The starting design is a nanobody modelled against a DUF4864 domain-containing protein from Rhodospirillales. It sits against a largely helical patch of the target, using CDR2, CDR3 and part of its framework. All structures and binding outcomes described here are computational predictions, and none has been measured.

Target sequence: MVGVIQKQLDAFQGDRAAEAFGYASPGIQQMFGTPDNFLAMVRQGYAPVYRPRSVDFRELVTREGRIVQKVLFVGPDGVPVIAEYFMQRQPDGSWRIDGCRLDRSGDESA

Starting nanobody sequence: QVQLQESGGGLVQAGGSLRLSCAASGSDFEGFAMGWYRQAPGKQREFVAISKGGAYADAGSVKGRFTISRDNAKNTVYLQMNSLEPEDTAVYYCNVYRRSVLYWGQGTQVTVSA

Modelled complex:
């Protein structure tokens, strides 16, 4: 799971929209329509994920029956934020990212 | 068990405006992606706009003319359509992706006359 998230973050660094989009789940891909739409959304609303100054993988938890990888980001503005990556196992056993929620508080419940 | 109900469609002259609404029932949808697709006669359903969190994206053909917004307290997403053109004539479908499931509304007809 960490490896999938790391690969997507690397693809964002190179603006490789198709690669980054490929790590999203099929449902996310259908909602966002195209890799370019996906990258545009990440640039616009997920600056800490798009261009992190630091990345710190935190605990893996279960939330409402979903597997969640927490990641502490420091974005371009120097402000820490916790991201919750909702992970989905595919039929072939691989993992895809089925959602990402940003939490402004880096010390929330953790 | 999510149901989506679109409203606000109708007949409008070119250059006019409409505001579509889509109310989601069942559960809180804050944080989930909600959006709009459209299907013109004889064409495949195509992406129009998406909203997730504070971010959005839209199709190039509607860029600058359509604005997606949402009211999380009402579980409702909106599509403000300005400067409408005859080519915008279609059935507009609302959707939401929640907990690995993609839900669709039944659609609302928008007709733009010259």
């Amino acid at each position: 799971m960490v490896g999938v998230i790391q690969k997507q973050l690397d693809a964002f660094q190179g603006d490789r929209a198709a690669e980054a989009f490929g790590y999203a789940s099929p449902g996310i891909q259908q909602m966002f329509g195209t890799p370019d739409n996906f990258l545009a959304m990440v640039r616009q609303g997920y600056a800490p994920v798009y261009r992190p100054r630091s990345v710190d993988f935190r605990e893996l938890v279960t939330r409402e029956g979903r597997i969640v990888q927490k990641v502490l980001f420091v974005g371009p503005d120097g402000v820490p934020v916790i991201a919750e990556y909702f992970m989905q196992r595919q039929p072939d056993g691989s993992w895809r990212i089925d959602g990402c929620r940003l939490d402004r508080s880096g010390d929330e419940s953790a | 068990q999510v149901q989506l109900q679109e409203s606000g469609g109708g007949l409008v002259q070119a250059g006019g405006s409409l505001r579509l609404s889509c109310a989601a029932s069942g559960s809180d949808f804050e944080g989930f992606a909600m959006g709009w697709y459209r299907q013109a006669p004889g064409k495949q359903r195509e992406f129009v706009a998406i909203s997730k969190g504070g971010a959005y994206a839209d199709a190039g053909s509607v860029k600058g003319r359509f604005t997606i917004s949402r009211d999380n307290a009402k579980n409702t997403v909106y599509l403000q359509m300005n400067s409408l053109e005859p080519e915008d004539t279609a059935v507009y479908y609302c959707n939401v992706y929640r907990r690995s499931v993609l839900y669709w509304g039944q659609g609302t007809q928008v007709t733009v006359s010259a």

Numbering runs sequentially along each chain, rather than by an antibody scheme, and residues belong to the binder unless marked as the target's. At the centre of the interface, target M31 is surrounded by I50 of CDR2 and by N95, Y97 and L102 of CDR3. Framework F47 rests on target F32 and N37, while framework Y37 hydrogen-bonds to the backbone of target Q30. CDR2 also reaches target M41, Q44 and Y46, and CDR3 makes polar contacts with target D98 and E64.

The first mutant, N95R/Y97D, has much weaker predicted binding than the start. Originally, N95 touches target M31, and Y97 lies against target G27, I28, M31 and D98, hydrogen-bonding to the last. The mutant cannot be placed reliably, so its contacts are unknown. Two charges are probably costly on this mostly nonpolar patch, especially an aspartate near target D98.

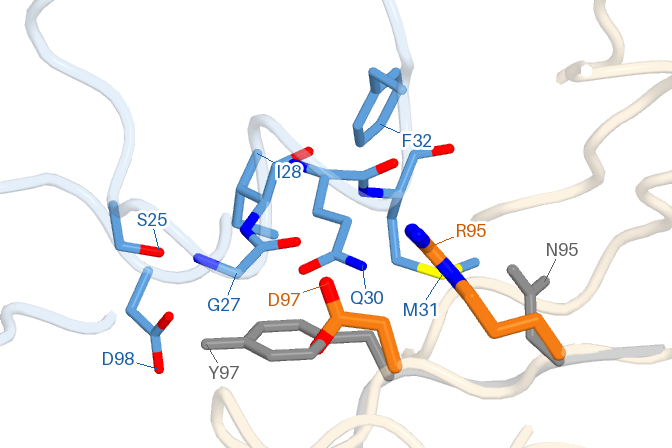
N95R/Y97D is laid onto the starting pose near target G27, I28, M31 and D98, with old side chains gray, new ones orange and target residues blue. Throughout, dashed lines are the polar contacts of just the one model drawn; some don't hold up in repeat predictions, and the text doesn't count them.

F32Y/I50R is also predicted to weaken binding greatly. Binder position 32, in CDR1, makes no consistent contact with either side chain. I50 lies against target M31, F32 and M41, whereas R50 keeps only target M31, and the nanobody adopts another pose. A long, charged side chain seems ill suited to this hydrophobic cluster, though the two mutations are not tested separately.

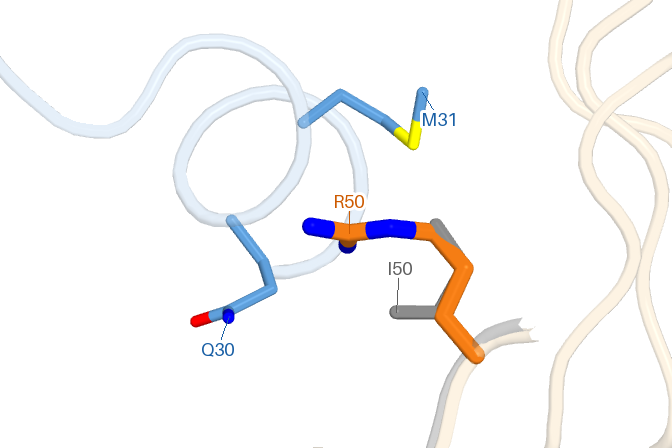
I50R is shown beside target Q30 and M31, with the old binder laid onto the new pose.

With A33K/I50V, predicted binding is reduced. In CDR1, A33 only grazes target M31, while K33 extends across target I28, M31 and F32. The smaller V50 keeps the isoleucine's partners, and K52 gains packing against target Y46. Added contact need not help: bringing a lysine's charge among nonpolar groups may cost more than it gains, and valine may fill its space less well.

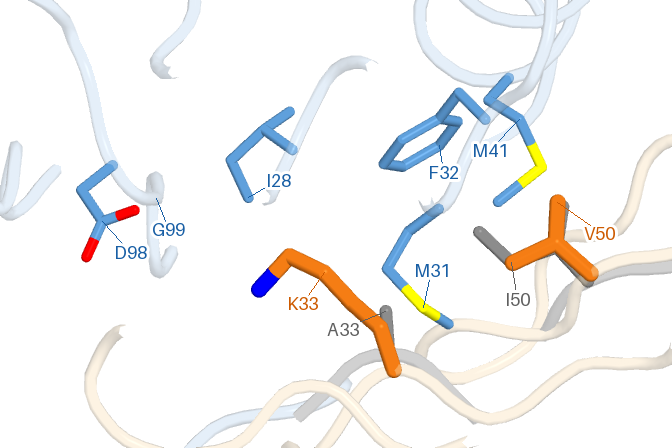
A33K/I50V is shown with target I28, M31, F32 and M41.

G35L/Y97L is computed to be highly unfavorable. G35 in CDR1 originally brushes target M31, and no dependable pose emerges for the mutant. Leucine may be too bulky for the glycine's site, and at position 97 it offers neither the flat ring nor the hydroxyl that bonds to target D98.

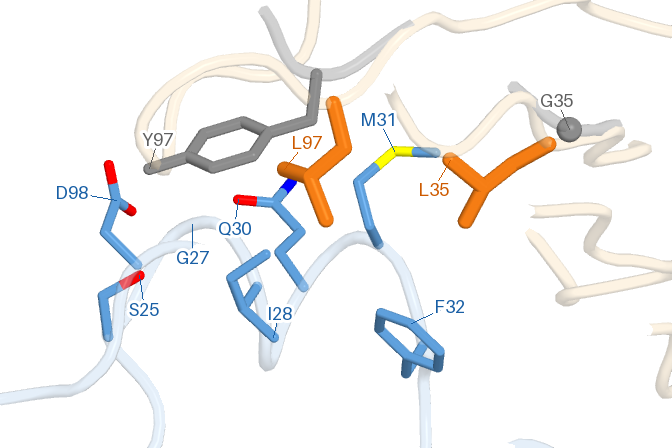
G35L/Y97L is overlaid on the starting pose, near target G27, I28, M31 and D98.

I50P/R99H is expected to hurt binding. P50 keeps target M41 but loses target M31 and F32. In CDR3, R99 gives up a salt bridge to target E64, and H99 instead hydrogen-bonds to target R66 and leans on target R66 and F86. The pose shifts, bringing CDR1 into new contacts while breaking the bond from K52 to target Y46. The gains at the edge apparently do not repay the losses.

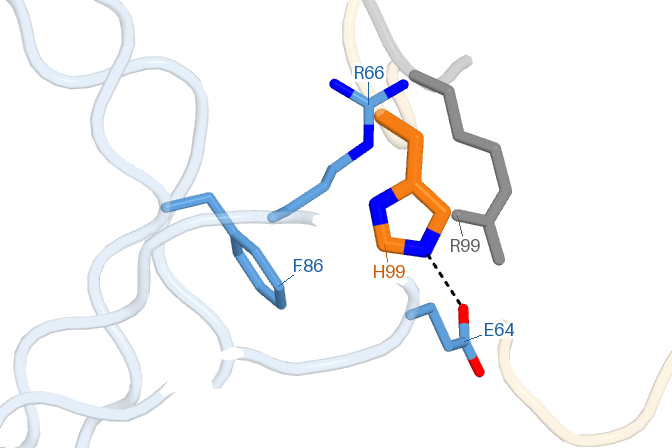
R99H is shown among target E64, R66 and F86.

Predicted binding is far weaker for Y97F/L102F, which has no trustworthy pose. Phenylalanine at 97 lacks the hydroxyl that bonds to target D98. At 102, where leucine fits against target Q30 and M31, a rigid ring may crowd the interface. Either change could contribute.

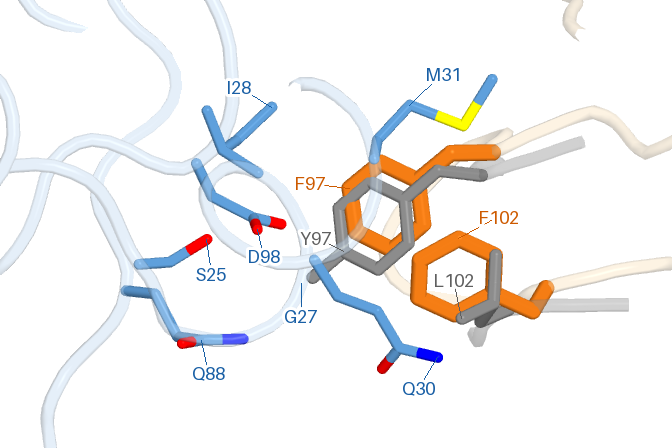
Y97F/L102F is shown with target G27, Q30, M31 and D98.

K52Q/Y97F is predicted to weaken binding. F97 preserves the ring's packing but loses the hydrogen bond to target D98. In CDR2, K52 bonds to target Y46 and the backbone of target C100, whereas Q52 simply rests on target M41. The lost polar links are a likely cause. The milder penalty than with Y97F/L102F also suggests that F102 adds to that mutant's trouble.

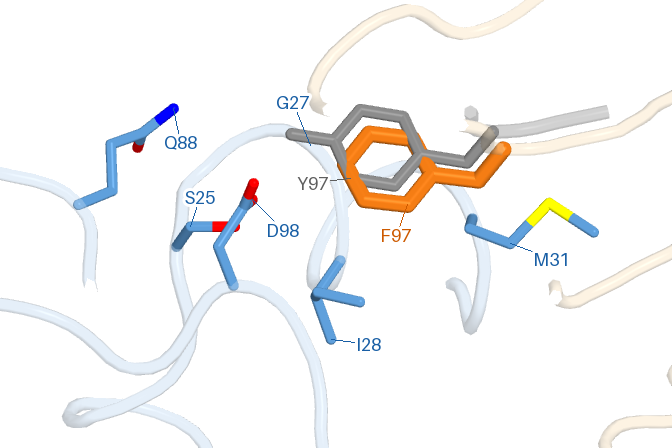
Y97F is shown against target G27, I28, M31 and D98.

With D58Y/L102I, predicted binding is improved. Position 58 in CDR2 only skims target N37 before and after, and I102 meets target Q30 and M31 just as leucine does. These contacts do not explain the gain. Both mutations are carried forward, and this mutant becomes the best design so far, the new basis for comparison.

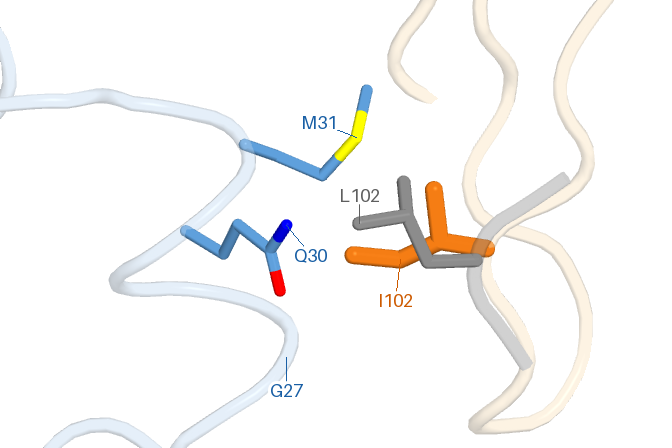
L102I is shown beside target G27, Q30 and M31.

I50N/N95I makes predicted binding much weaker. N50 hydrogen-bonds to the backbone of target M31 and still touches target F32, but the isoleucine's packing against target M31 and M41 is gone. I95 keeps its contact with target M31, which A33 gains and I102 loses. A hydrogen bond appears to be a poor substitute for nonpolar bulk at 50, although I95 may share the blame.

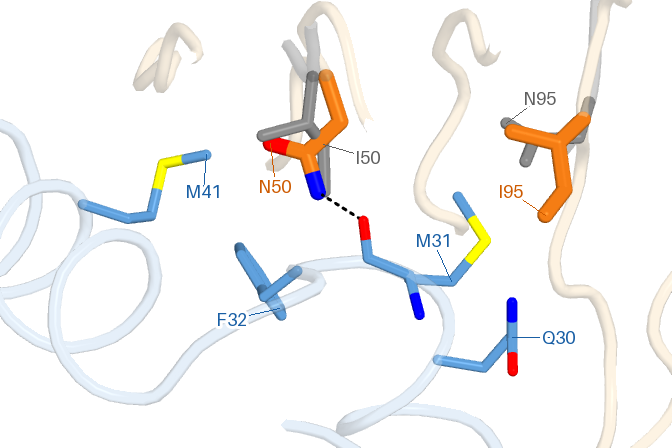
I50N/N95I is shown with target M31, F32 and M41.

A55I/Y56A, in CDR2, is computed to be unfavorable. I55 adds target G45 to the alanine's contacts with target M41 and Q44. However, A56 loses the backbone hydrogen bond to target Q44, and K52 loses its bond to target C100. Since a backbone bond needs no particular side chain, its loss suggests that the loop sits differently.

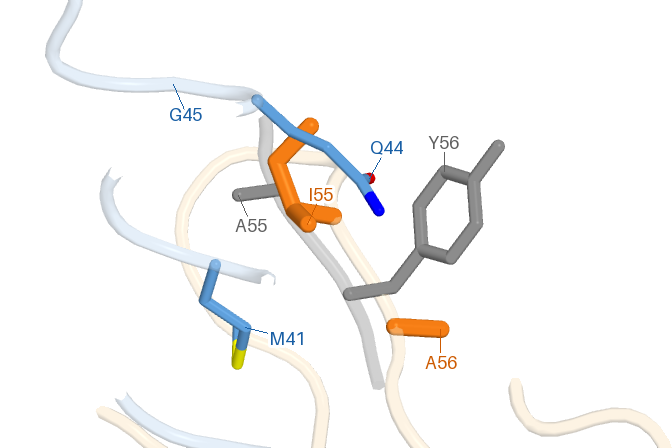
A55I/Y56A is shown beside target M41, Q44 and G45.

Predicted binding is weaker with K52R/R99Y. R52 retains the hydrogen bonds to target Y46 and C100, but not the packing against target F32 that K52 has in the best design so far. Y99 touches target R66 and replaces the salt bridge to target E64 with a hydrogen bond. Losing either the packing or the charge pair could account for the result.

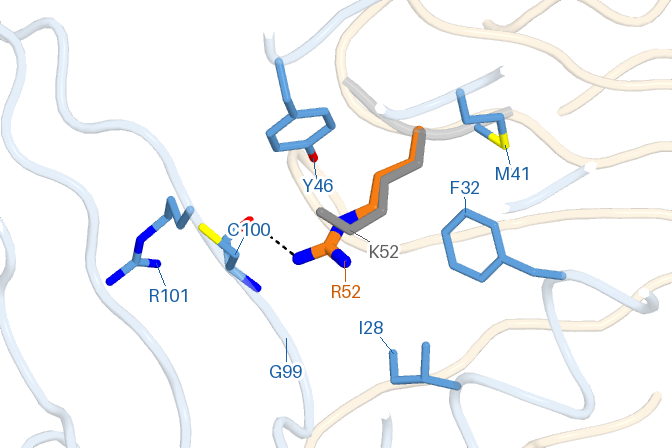
K52R is shown with target F32, Y46 and C100.

Y56T/R98I leaves predicted binding essentially unchanged and is not kept. T56 maintains the backbone bond to target Q44, and position 98 in CDR3 has no lasting contact in either form. The tyrosine ring at 56 therefore seems dispensable.

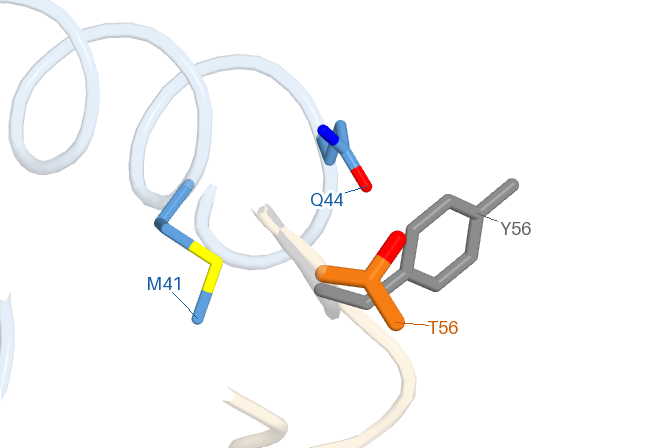
Y56T is shown next to target M41 and Q44.

Y56F/Y97P is expected to hurt binding severely, and the model finds no reliable placement. Since position 56 binds through its backbone and appears to tolerate threonine, suspicion falls on P97. Proline removes the aromatic ring and the hydroxyl that bonds to target D98, and it may also distort CDR3.

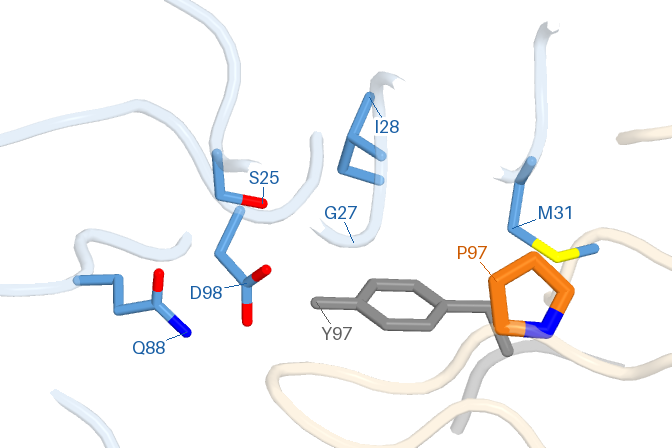
Y97P is laid onto the earlier design's pose, near target G27, I28, M31 and D98.

For Y56I/S100T, predicted binding is reduced. I56 keeps the backbone bond to target Q44. In CDR3, S100 hydrogen-bonds to target Q88 and D98, but T100 hardly reaches either, and K52 also loses its bond to target C100. Threonine's extra methyl group may prevent its hydroxyl from lining up as serine's does.

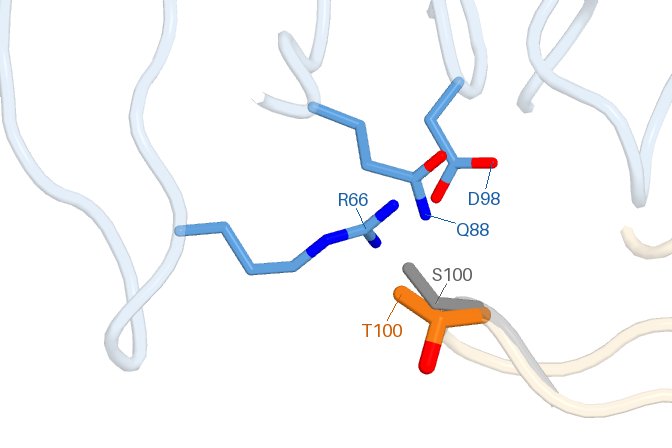
S100T is shown with target R66, Q88 and D98.

A57V/R99D is predicted to strengthen binding. In CDR2, V57 keeps the alanine's contacts with target N37 and M41 and adds target A40, although I50 no longer reaches target M41. The charge reversal at 99 moves the salt bridge from target E64 to target R66, so either charge can find a partner here. Fuller packing on the helix, the new pairing or both may be responsible. Both mutations join the best design so far.

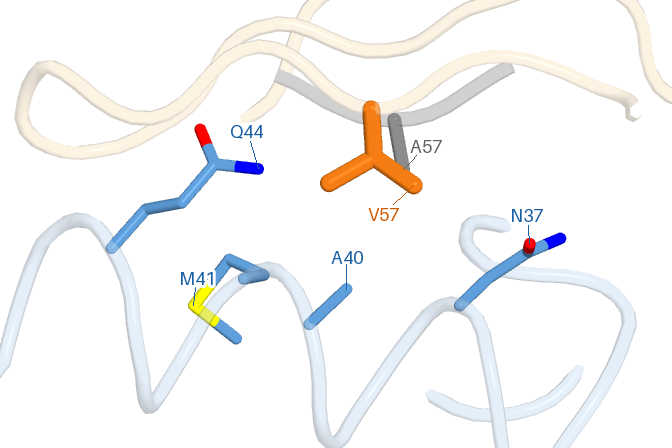
A57V is shown against target N37, A40 and M41.

V57I/Y97K gives weaker predicted binding. I57 has the same partners as valine. K97 still lies along target G27, I28 and M31 and forms a salt bridge with target D98, also bonding to its backbone, but it approaches the like charge of target R66. F47 loses target F32, and S100 loses its bond to target Q88. Repulsion and these losses plausibly outweigh the new bridge.

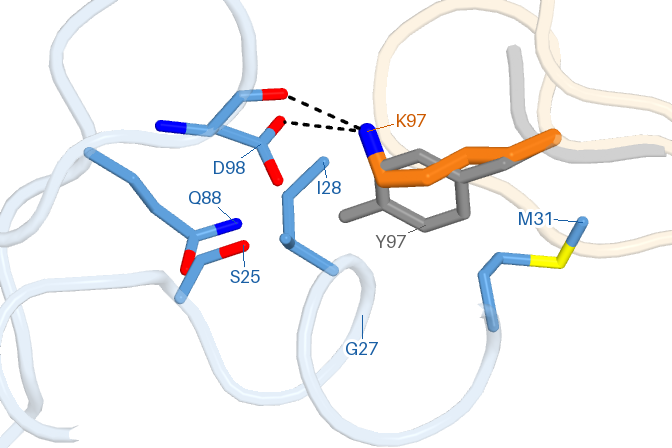
Y97K is shown with target G27, I28, M31 and D98.

Y58V/S100M is computed to be unfavorable. V58 loses the tyrosine's faint touch on target N37, while M100 rests against target Q88 without the serine's hydrogen bonds to target Q88 and D98. Together with the T100 mutant, this suggests that a small, well-placed hydroxyl matters at 100.

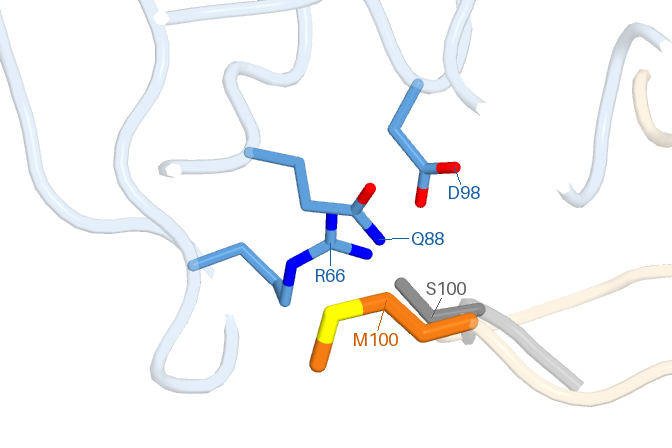
S100M is shown near target R66, Q88 and D98.

With A33L/K52D, predicted binding is stronger, and both mutations are kept. Where A33 only grazes target M31, L33 settles against target F32. D52 gives up the lysine's contact with target F32, but keeps a hydrogen bond to target Y46 and now also packs against it. Leucine may suit this nonpolar patch better than the lysine tried at 33 because it brings no charge, but its effect cannot be separated from that of D52.

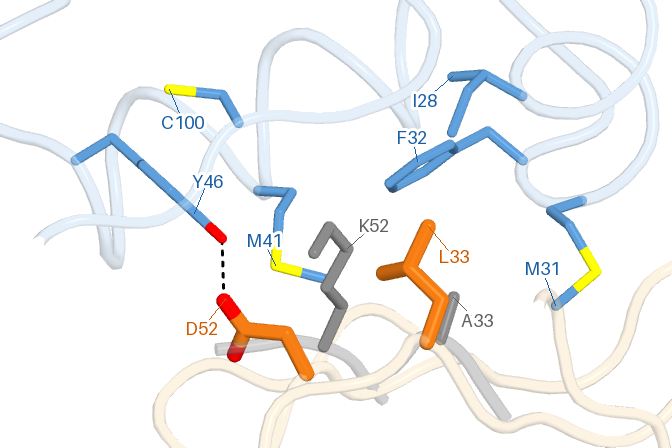
A33L/K52D is shown with target M31, F32 and Y46.

The best design overall is A33L/K52D/A57V/D58Y/R99D/L102I. Its predicted binding is much stronger than that of the start, and its interface is modelled with confidence.

Final sequence: QVQLQESGGGLVQAGGSLRLSCAASGSDFEGFLMGWYRQAPGKQREFVAISDGGAYVYAGSVKGRFTISRDNAKNTVYLQMNSLEPEDTAVYYCNVYRDSVIYWGQGTQVTVSA

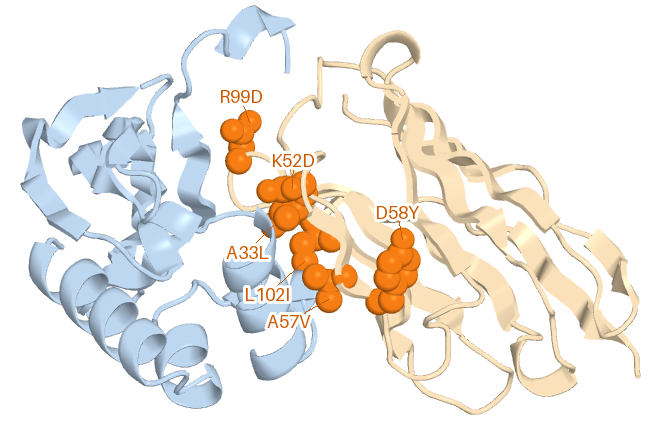
The whole final complex is shown with the target pale blue, the binder pale orange and the side chains that differ from the start as orange spheres.

The predictions favor a binder that covers target M31, F32 and M41 with nonpolar side chains: L33, F47, I50, V57 and I102. They also favor tyrosine at 97, whose ring lies across target G27, I28 and M31 while its hydroxyl reaches target D98. Every mutant that replaces it has weaker predicted binding. Around this core, the preferred polar contacts are a hydrogen bond from position 52 to target Y46, a backbone bond from 56 to target Q44, a salt bridge from D99 to target R66, and serine at 100 between target Q88 and D98. The side chains at 56 and 98 appear freer to vary.

The predictions disfavor polar residues or proline at 50, a lysine at 33, larger residues at 100 and possibly a ring at 102 or added bulk at 35. Because the mutations all come in pairs, each of these single-position preferences remains an inference.